The target is a phage head closure protein from Lactobacillales. Its binding site spans the N-terminal helix, nearby loops and several strands.

Target sequence: MSLLNDLQWIAELQLIEEYIDDSDKPYEKRTKIRDLYYIEIGITAEEKYLSQQAKTNVVRRIKCRWDKTINEKTNGLKIDGVEYNISRIYTLPTRREMELSLAYVD

The starting design is a helical minibinder of 94 residues: GDAEILQMVKDLRAEYKQKIKDAIANWEEGGVSLKGLKEALKKLVEAFLPKARAILYKGMAEGFKDMEQLLQDLFWILFSIFDALQEAEELMAQ

Structure prediction before any mutation:
């Protein structure tokens, strides 16, 4: 893990909304809310194993500024064209930061 | 040594505190739009990263005692820029 490697630091923060089509089939729509600025902090082998046991399959973990409006149900992220669900939020209130564990959208 | 690296971090922190303040002041005085402020702050991130990298490499090469703390101190500076960027994003979304 390093500040220096693969310095993608901008994500699209998304709103996830669920709709029902004319055939009563649910579908999701994602729309961009704003840019979100982040640092990649990586995941450990232990964290990956634990996420797989919980069936969340976390593939990335990032750190960004604390934003109380972000939650796992209604928000997602798009990084370099790839969409993610937020599987876990860990807040660091004394530093006004939060960590987001990200899983691929199936 | 350790004292030199810590001074480099202090100097970099002071430099970027002033650069953020100057960018915000320029926007407050009408010198650039809110979009212009956001772009200026993004450029501050781009200029900061190689400076932070240089300090990290120097710490590794010289065996700096607490590399995790050094990284966290540099992340703190970066996140002060992110704080300003996020505020600008929120203002633009209104």
């Amino acid at each position: 893990m390093s500040l220096l490697n693969d310095l993608q630091w901008i994500a699209e923060l998304q709103l996830i909304e669920e709709y029902i089509d004319d055939s009563d089939k649910p579908y999701e729509k994602r729309t961009k809310i704003r840019d979100l600025y982040y640092i990649e902090i990586g995941i450990t082998a232990e964290e990956k194993y634990l996420s797989q046991q919980a069936k969340t399959n976390v593939v990335r973990r990032i750190k960004c500024r604390w934003d109380k409006t972000i939650n796992e149900k209604t928000n997602g992220l798009k990084i370099d064209g790839v969409e993610y669900n937020i599987s876990r939020i860990y807040t660091l209130p004394t530093r006004r930061e939060m960590e987001l564990s990200l899983a691929y959208v199936d | 040594g350790d004292a030199e690296i810590l001074q480099m971090v202090k100097d970099l922190r002071a430099e970027y505190k002033q650069k953020i303040k100057d960018a915000i002041a320029n926007w407050e005085e009408g010198g650039v739009s809110l979009k212009g402020l956001k772009e200026a702050l993004k450029k501050l991130v781009e200029a900061f990263l190689p400076k932070a990298r240089a300090i990290l490499y120097k710490g590794m090469a010289e065996g700096f005692k607490d590399m995790e703390q050094l990284l966290q101190d540099l992340f703190w500076i970066l996140f002060s820029i992110f704080d300003a960027l996020q505020e600008a994003e929120e203002l633009m979304a209104q």

Binder helices 2 and 3 face the target's M1 to L4, its aromatic W9 and Y37, and the strand bearing K63 and R65. All structures and effects on binding described here are computed, not measured. Each round alters the parent, meaning the best design so far.

What does Q86Y do to a binder whose Q86, on helix 3, rests against target R34? The variant underperforms in silico. It cannot be placed reliably on the target, so contacts offer no explanation.

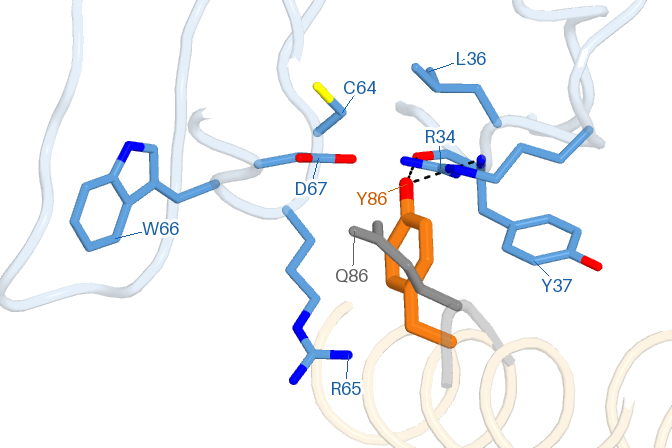
Q86Y near target R34, Y37 and R65, with the old side chain gray, the new one orange and target residues blue. Here and below, any dashes link polar atoms that lie close in one sampled model; the text follows the consensus of the predictions, so the two can differ.

How about Q86I, which trades the same contact with target R34 for a branched hydrocarbon? This replacement is expected to hurt badly. Its pose is also uncertain, but the two rounds hint that this position dislikes bulky, less polar side chains.

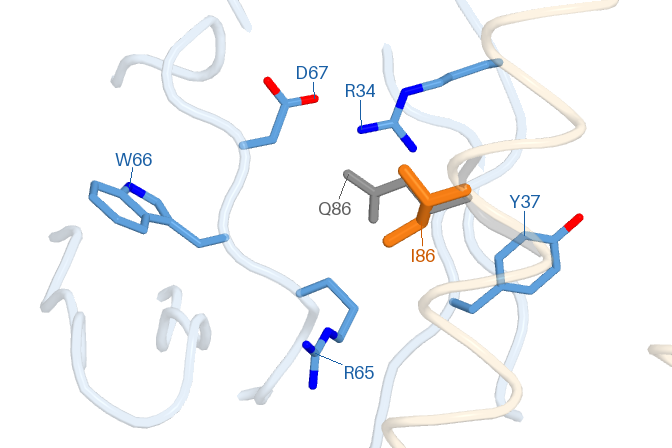
Q86I laid onto the parent's pose, near target R34, Y37 and R65.

Binder F75, on helix 3, lies against target L3 and I39, so what follows from F75E? It outperforms the parent by a wide margin in silico and is carried forward. The glutamate retains both contacts, adding a hydrogen bond to target S2 and a salt bridge to target K63. Binder M60 and L71 also gain contacts with target L4 and L3, respectively. Glutamate probably suits this mixed surface because its methylenes cover hydrophobic neighbors while its carboxylate reaches polar ones.

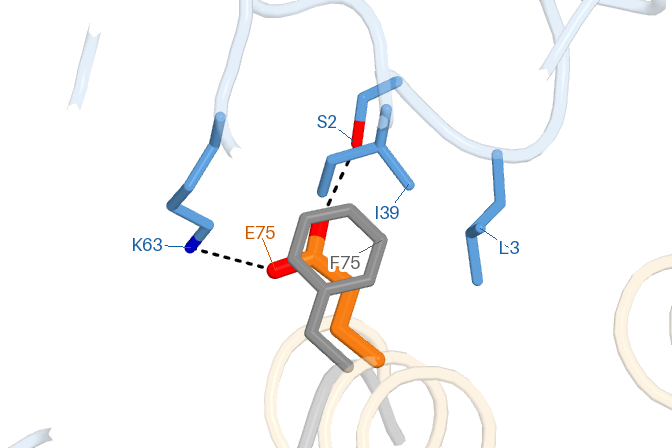
F75E among target S2, L3, I39 and K63.

What of F82M+L85W on helix 3, where binder F82 touches target W9, Y37 and Y38, and binder L85 touches Y37? The pair underperforms severely in silico. No dependable pose emerges, and this round cannot divide the blame.

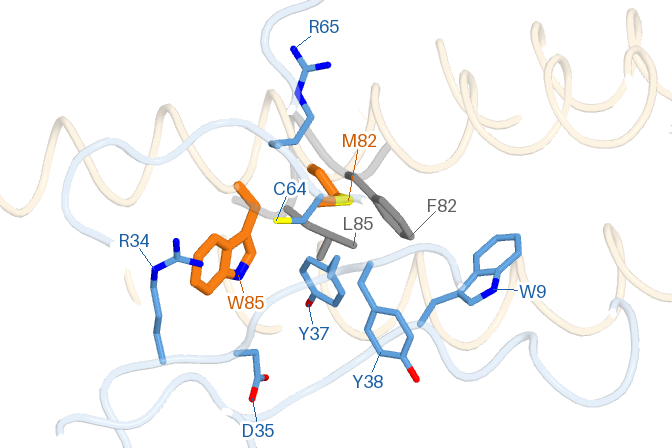
F82M+L85W near target W9, Y37 and Y38.

How does L85E fare, putting a charge where leucine meets target Y37? It is expected to hurt greatly. The placement is too uncertain to read, though a carboxylate is plausibly a poor substitute for hydrocarbon against an aromatic ring.

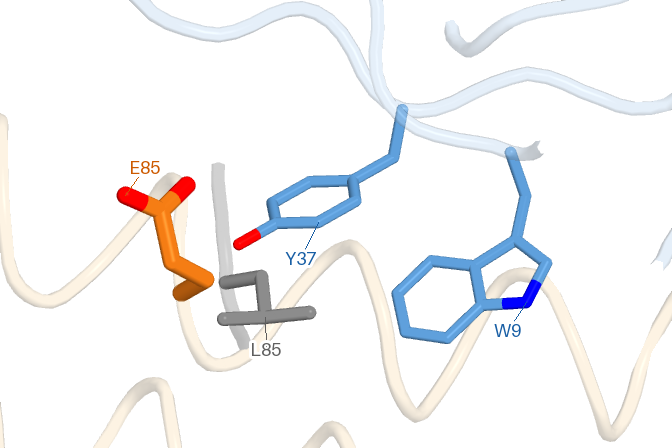
L85E beside target W9 and Y37.

Binder D83, on helix 3, holds target R65 through a salt bridge and a backbone hydrogen bond, so what does D83Y bring? In silico, it underperforms. Tyrosine still leans on R65 but makes neither bond, a loss that a new hydrogen bond from binder Q86 to target R34 apparently cannot repay.

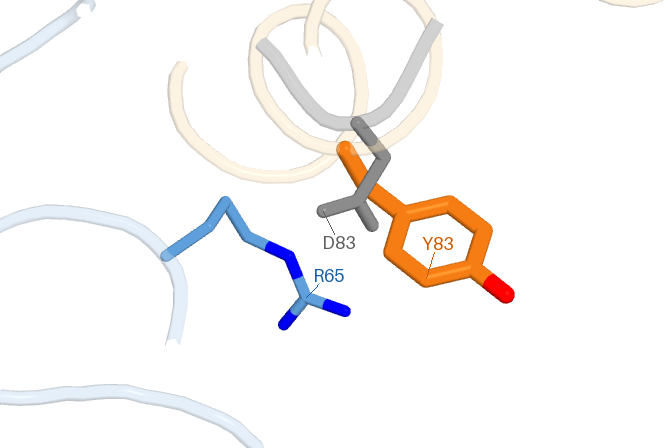
D83Y beside target R65.

Does L56I matter, reshaping a helix 2 leucine that touches target L3 and L4? It comes out about level in silico, and leucine stays. Isoleucine reaches the same residues, which may explain the tolerance, although binder M60 loses target L4 and binder L71 loses target L3.

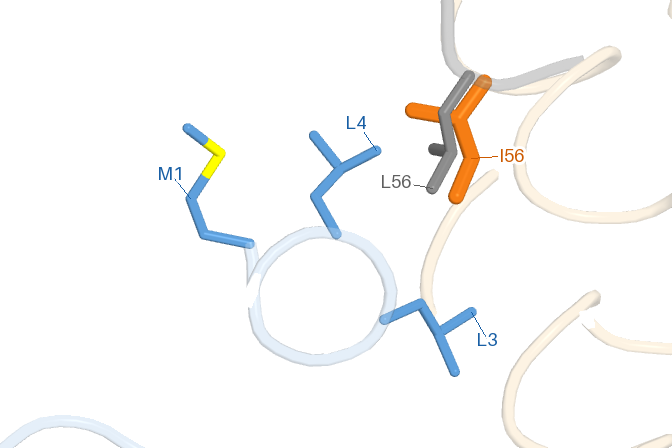
L56I near target M1, L3 and L4.

What happens when F82I removes the binder ring lying against target W9, Y37 and Y38? The variant underperforms heavily in silico. Isoleucine reaches only Y37, and binder K42 loses its salt bridge to target D35. Binder L85 and Q86 pick up contacts, but a short, branched side chain seems unable to span this aromatic patch.

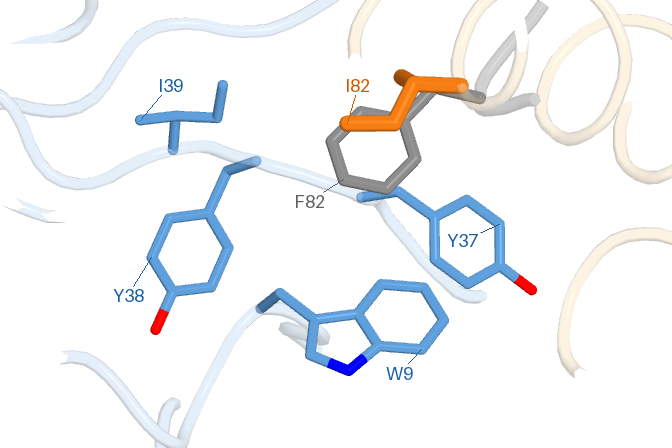
F82I facing target W9, Y37, Y38 and I39.

Binder E89, late in helix 3, touches target R34, D35 and Y37 and hydrogen bonds to that tyrosine, so what comes of shortening it with E89D? The replacement is expected to help, and it joins the parent. Aspartate keeps the hydrogen bond and no longer presses on R34 or D35, though D35's like charge remains close. Binder L85 gains target W9, binder K42 loses its salt bridge, and binder E90 is no longer near target D67. Less crowding among acids may account for the gain.

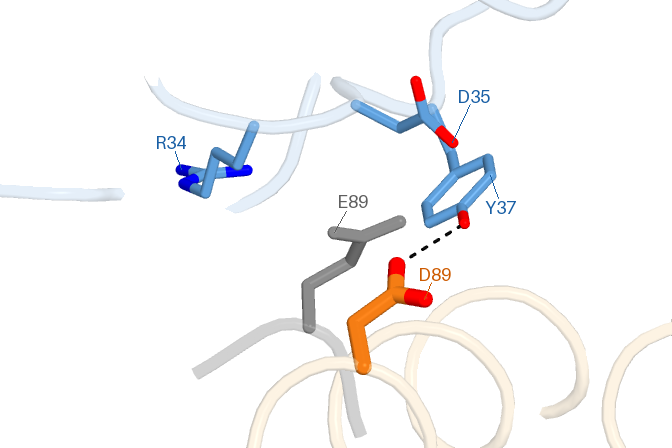
E89D near target R34, D35 and Y37.

What does F82M do alone, now that the binder's ring touches target W9, Y37, Y38 and I39? It underperforms the parent in silico. Methionine retains W9 and Y37 only, and binder D83 loses a salt bridge to target R96. Although binder L78 picks up I39, a flexible chain probably covers this patch less well than a flat ring.

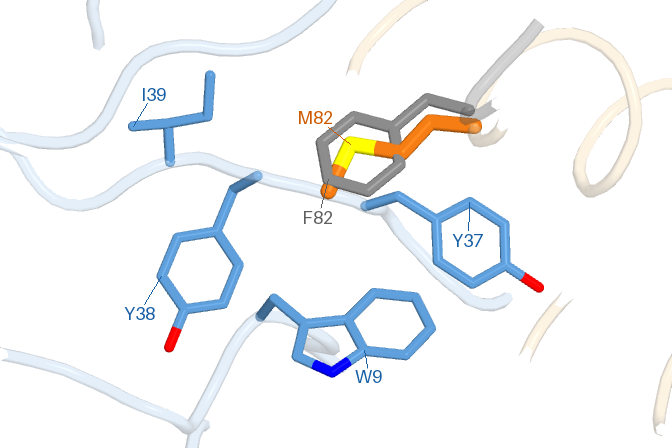
F82M facing target W9, Y37, Y38 and I39.

On helix 2, binder K38 forms a salt bridge with target D35 and binder V45 touches target W9, so how does K38Y+V45M turn out? Together they are expected to hurt considerably. The new tyrosine hydrogen bonds to target D35 and Y37, while methionine still meets W9. The lost charge pair or the added bulk could be responsible.

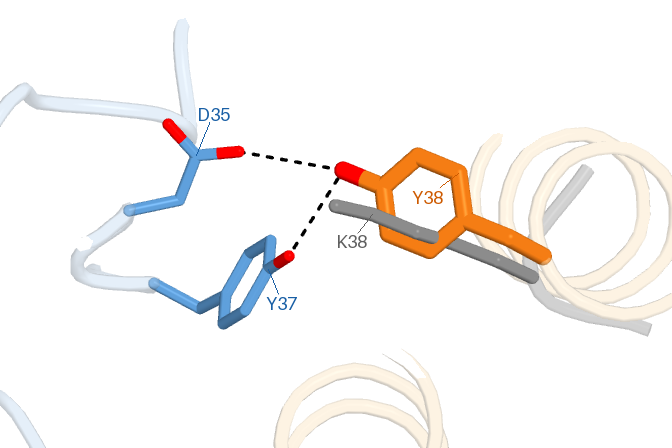
K38Y beside target D35 and Y37.

And K42W+R53E, also on helix 2, where binder K42 touches target W9 and binder R53 meets target L4 and hydrogen bonds to the backbone of L3? This variant underperforms sharply in silico. Tryptophan spreads over target W9, I10 and Y37, but glutamate finds no lasting partner. Binder L56 and Y57 let go of L4, and binder K38 loses its salt bridge. Helix 2 may sit less well, though neither replacement is tested alone.

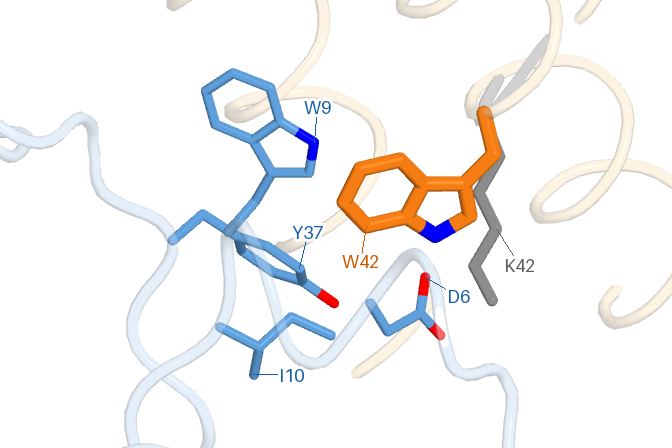
K42W near target D6, W9, I10 and Y37, with the parent laid onto the new pose.

What does L71E+W76D do on helix 3, where binder L71 touches target M1, S2 and L3 and binder W76 has no consistent partner? The pair outperforms in silico and becomes the parent. E71 keeps those contacts and adds hydrogen bonds to the backbone of S2 and L3, plausibly capping the target's helix. D76 forms a salt bridge with target R95 despite lying near the acidic target E97, which binder F79 stops touching. Either replacement might supply the gain.

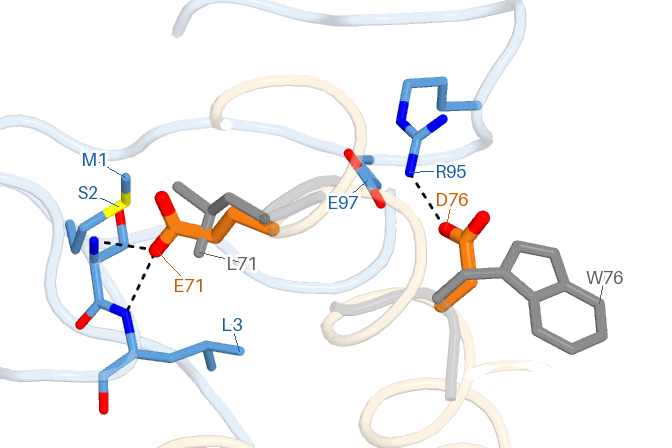
L71E+W76D with target M1, S2, L3, R95 and E97.

Does Y16F register, at a helix 1 position with no persistent target contact? It is expected to make little difference and is not kept. Phenylalanine also stays clear of the target, so the missing hydroxyl probably matters little to the interface.

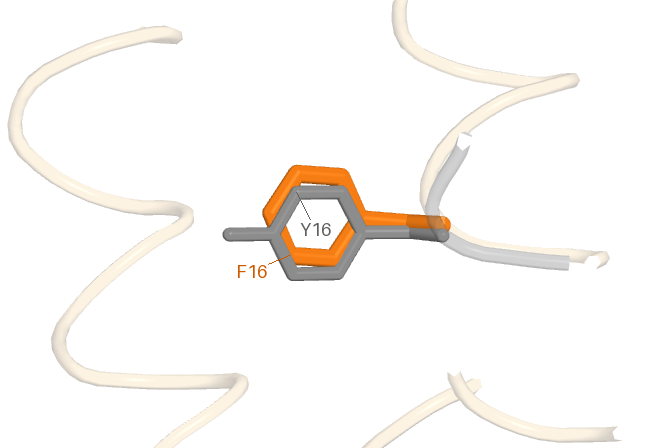
Y16F, with no target residue close enough to draw.

What if D76S removes the binder acid that pairs with target R95 and neighbors target E97? The variant roughly ties in silico, and aspartate stays. Serine has no regular partner, while binder L78 and F79 gain target I39 and E97, respectively. The lost attraction and repulsion may cancel. This suggests that E71 drives the earlier gain, although removing W76 could also contribute.

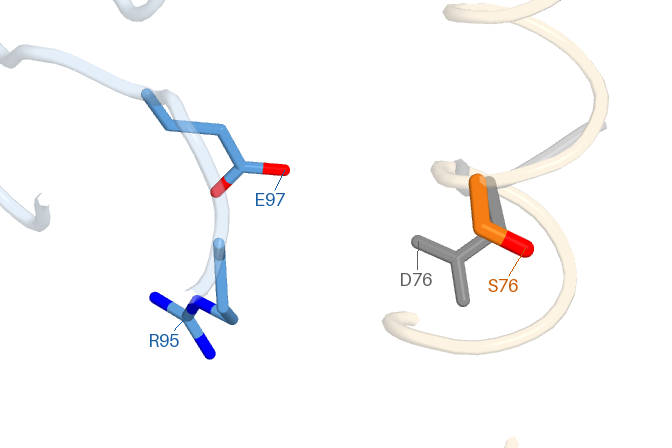
D76S near target R95 and E97.

Binder R53 hydrogen bonds to the backbone of target L3 and N5 and rests on L4, while binder Q86 just grazes target R34 and Y37, so what about R53Q+Q86D? In silico it is about even with the parent, which is retained. Glutamine preserves the L3 bond and L4 contact but not the N5 bond, and aspartate touches Y37. Position 53 may therefore need a hydrogen bond donor more than a charge, unless the replacements offset each other.

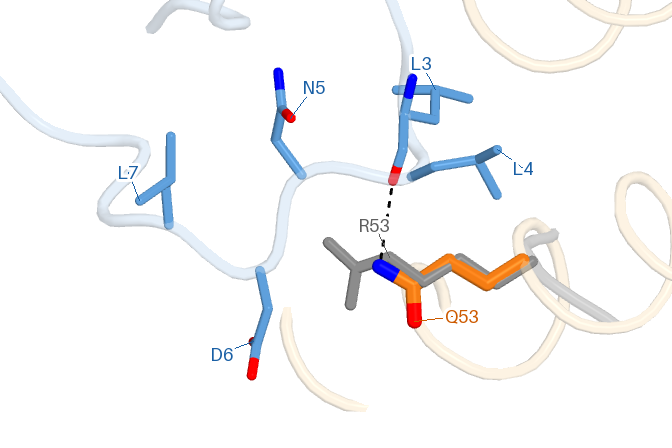
R53Q near target L3, L4 and N5.

The best design overall is L71E+F75E+W76D+E89D, which far outperforms the start in silico and has a confidently predicted interface.

Its sequence: GDAEILQMVKDLRAEYKQKIKDAIANWEEGGVSLKGLKEALKKLVEAFLPKARAILYKGMAEGFKDMEQLEQDLEDILFSIFDALQEADELMAQ

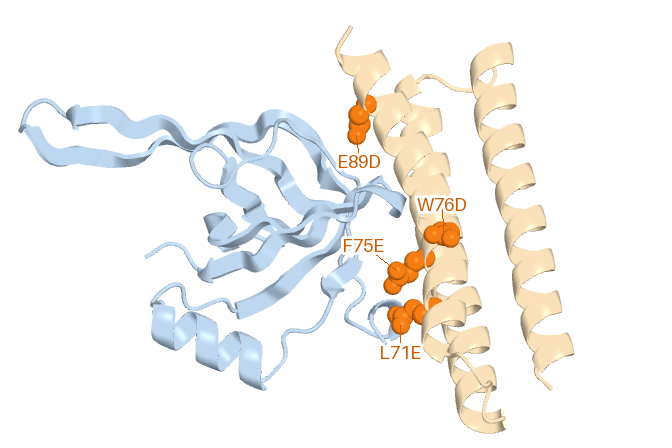
The final complex, with the target pale blue, the binder pale orange and side chains that differ from the start as orange spheres.

Against this target, the predictions favor a hydrophobic center bordered by well-placed acids. Binder position 75 favors glutamate, which reaches target K63 while covering L3 and I39, and position 83 favors aspartate facing target R65 and R96. Glutamate at 71 appears to suit the target's N-terminal backbone, and the shorter aspartate is preferred at 89, beside target D35 and Y37. The salt bridge from position 76 looks optional.

In the center, the models favor phenylalanine at binder position 82 and leucine at 85 against target W9 and Y37. Binder F79 also makes broad contact but is never varied. On helix 2, leucine or isoleucine serves at 56, and paired replacements tentatively support lysine at 38 and a hydrogen bond donor at 53. The predictions argue against losing the ring at 82, putting an acid at 85, trading the acid at 83 for tyrosine, or placing bulky hydrophobic side chains at 86.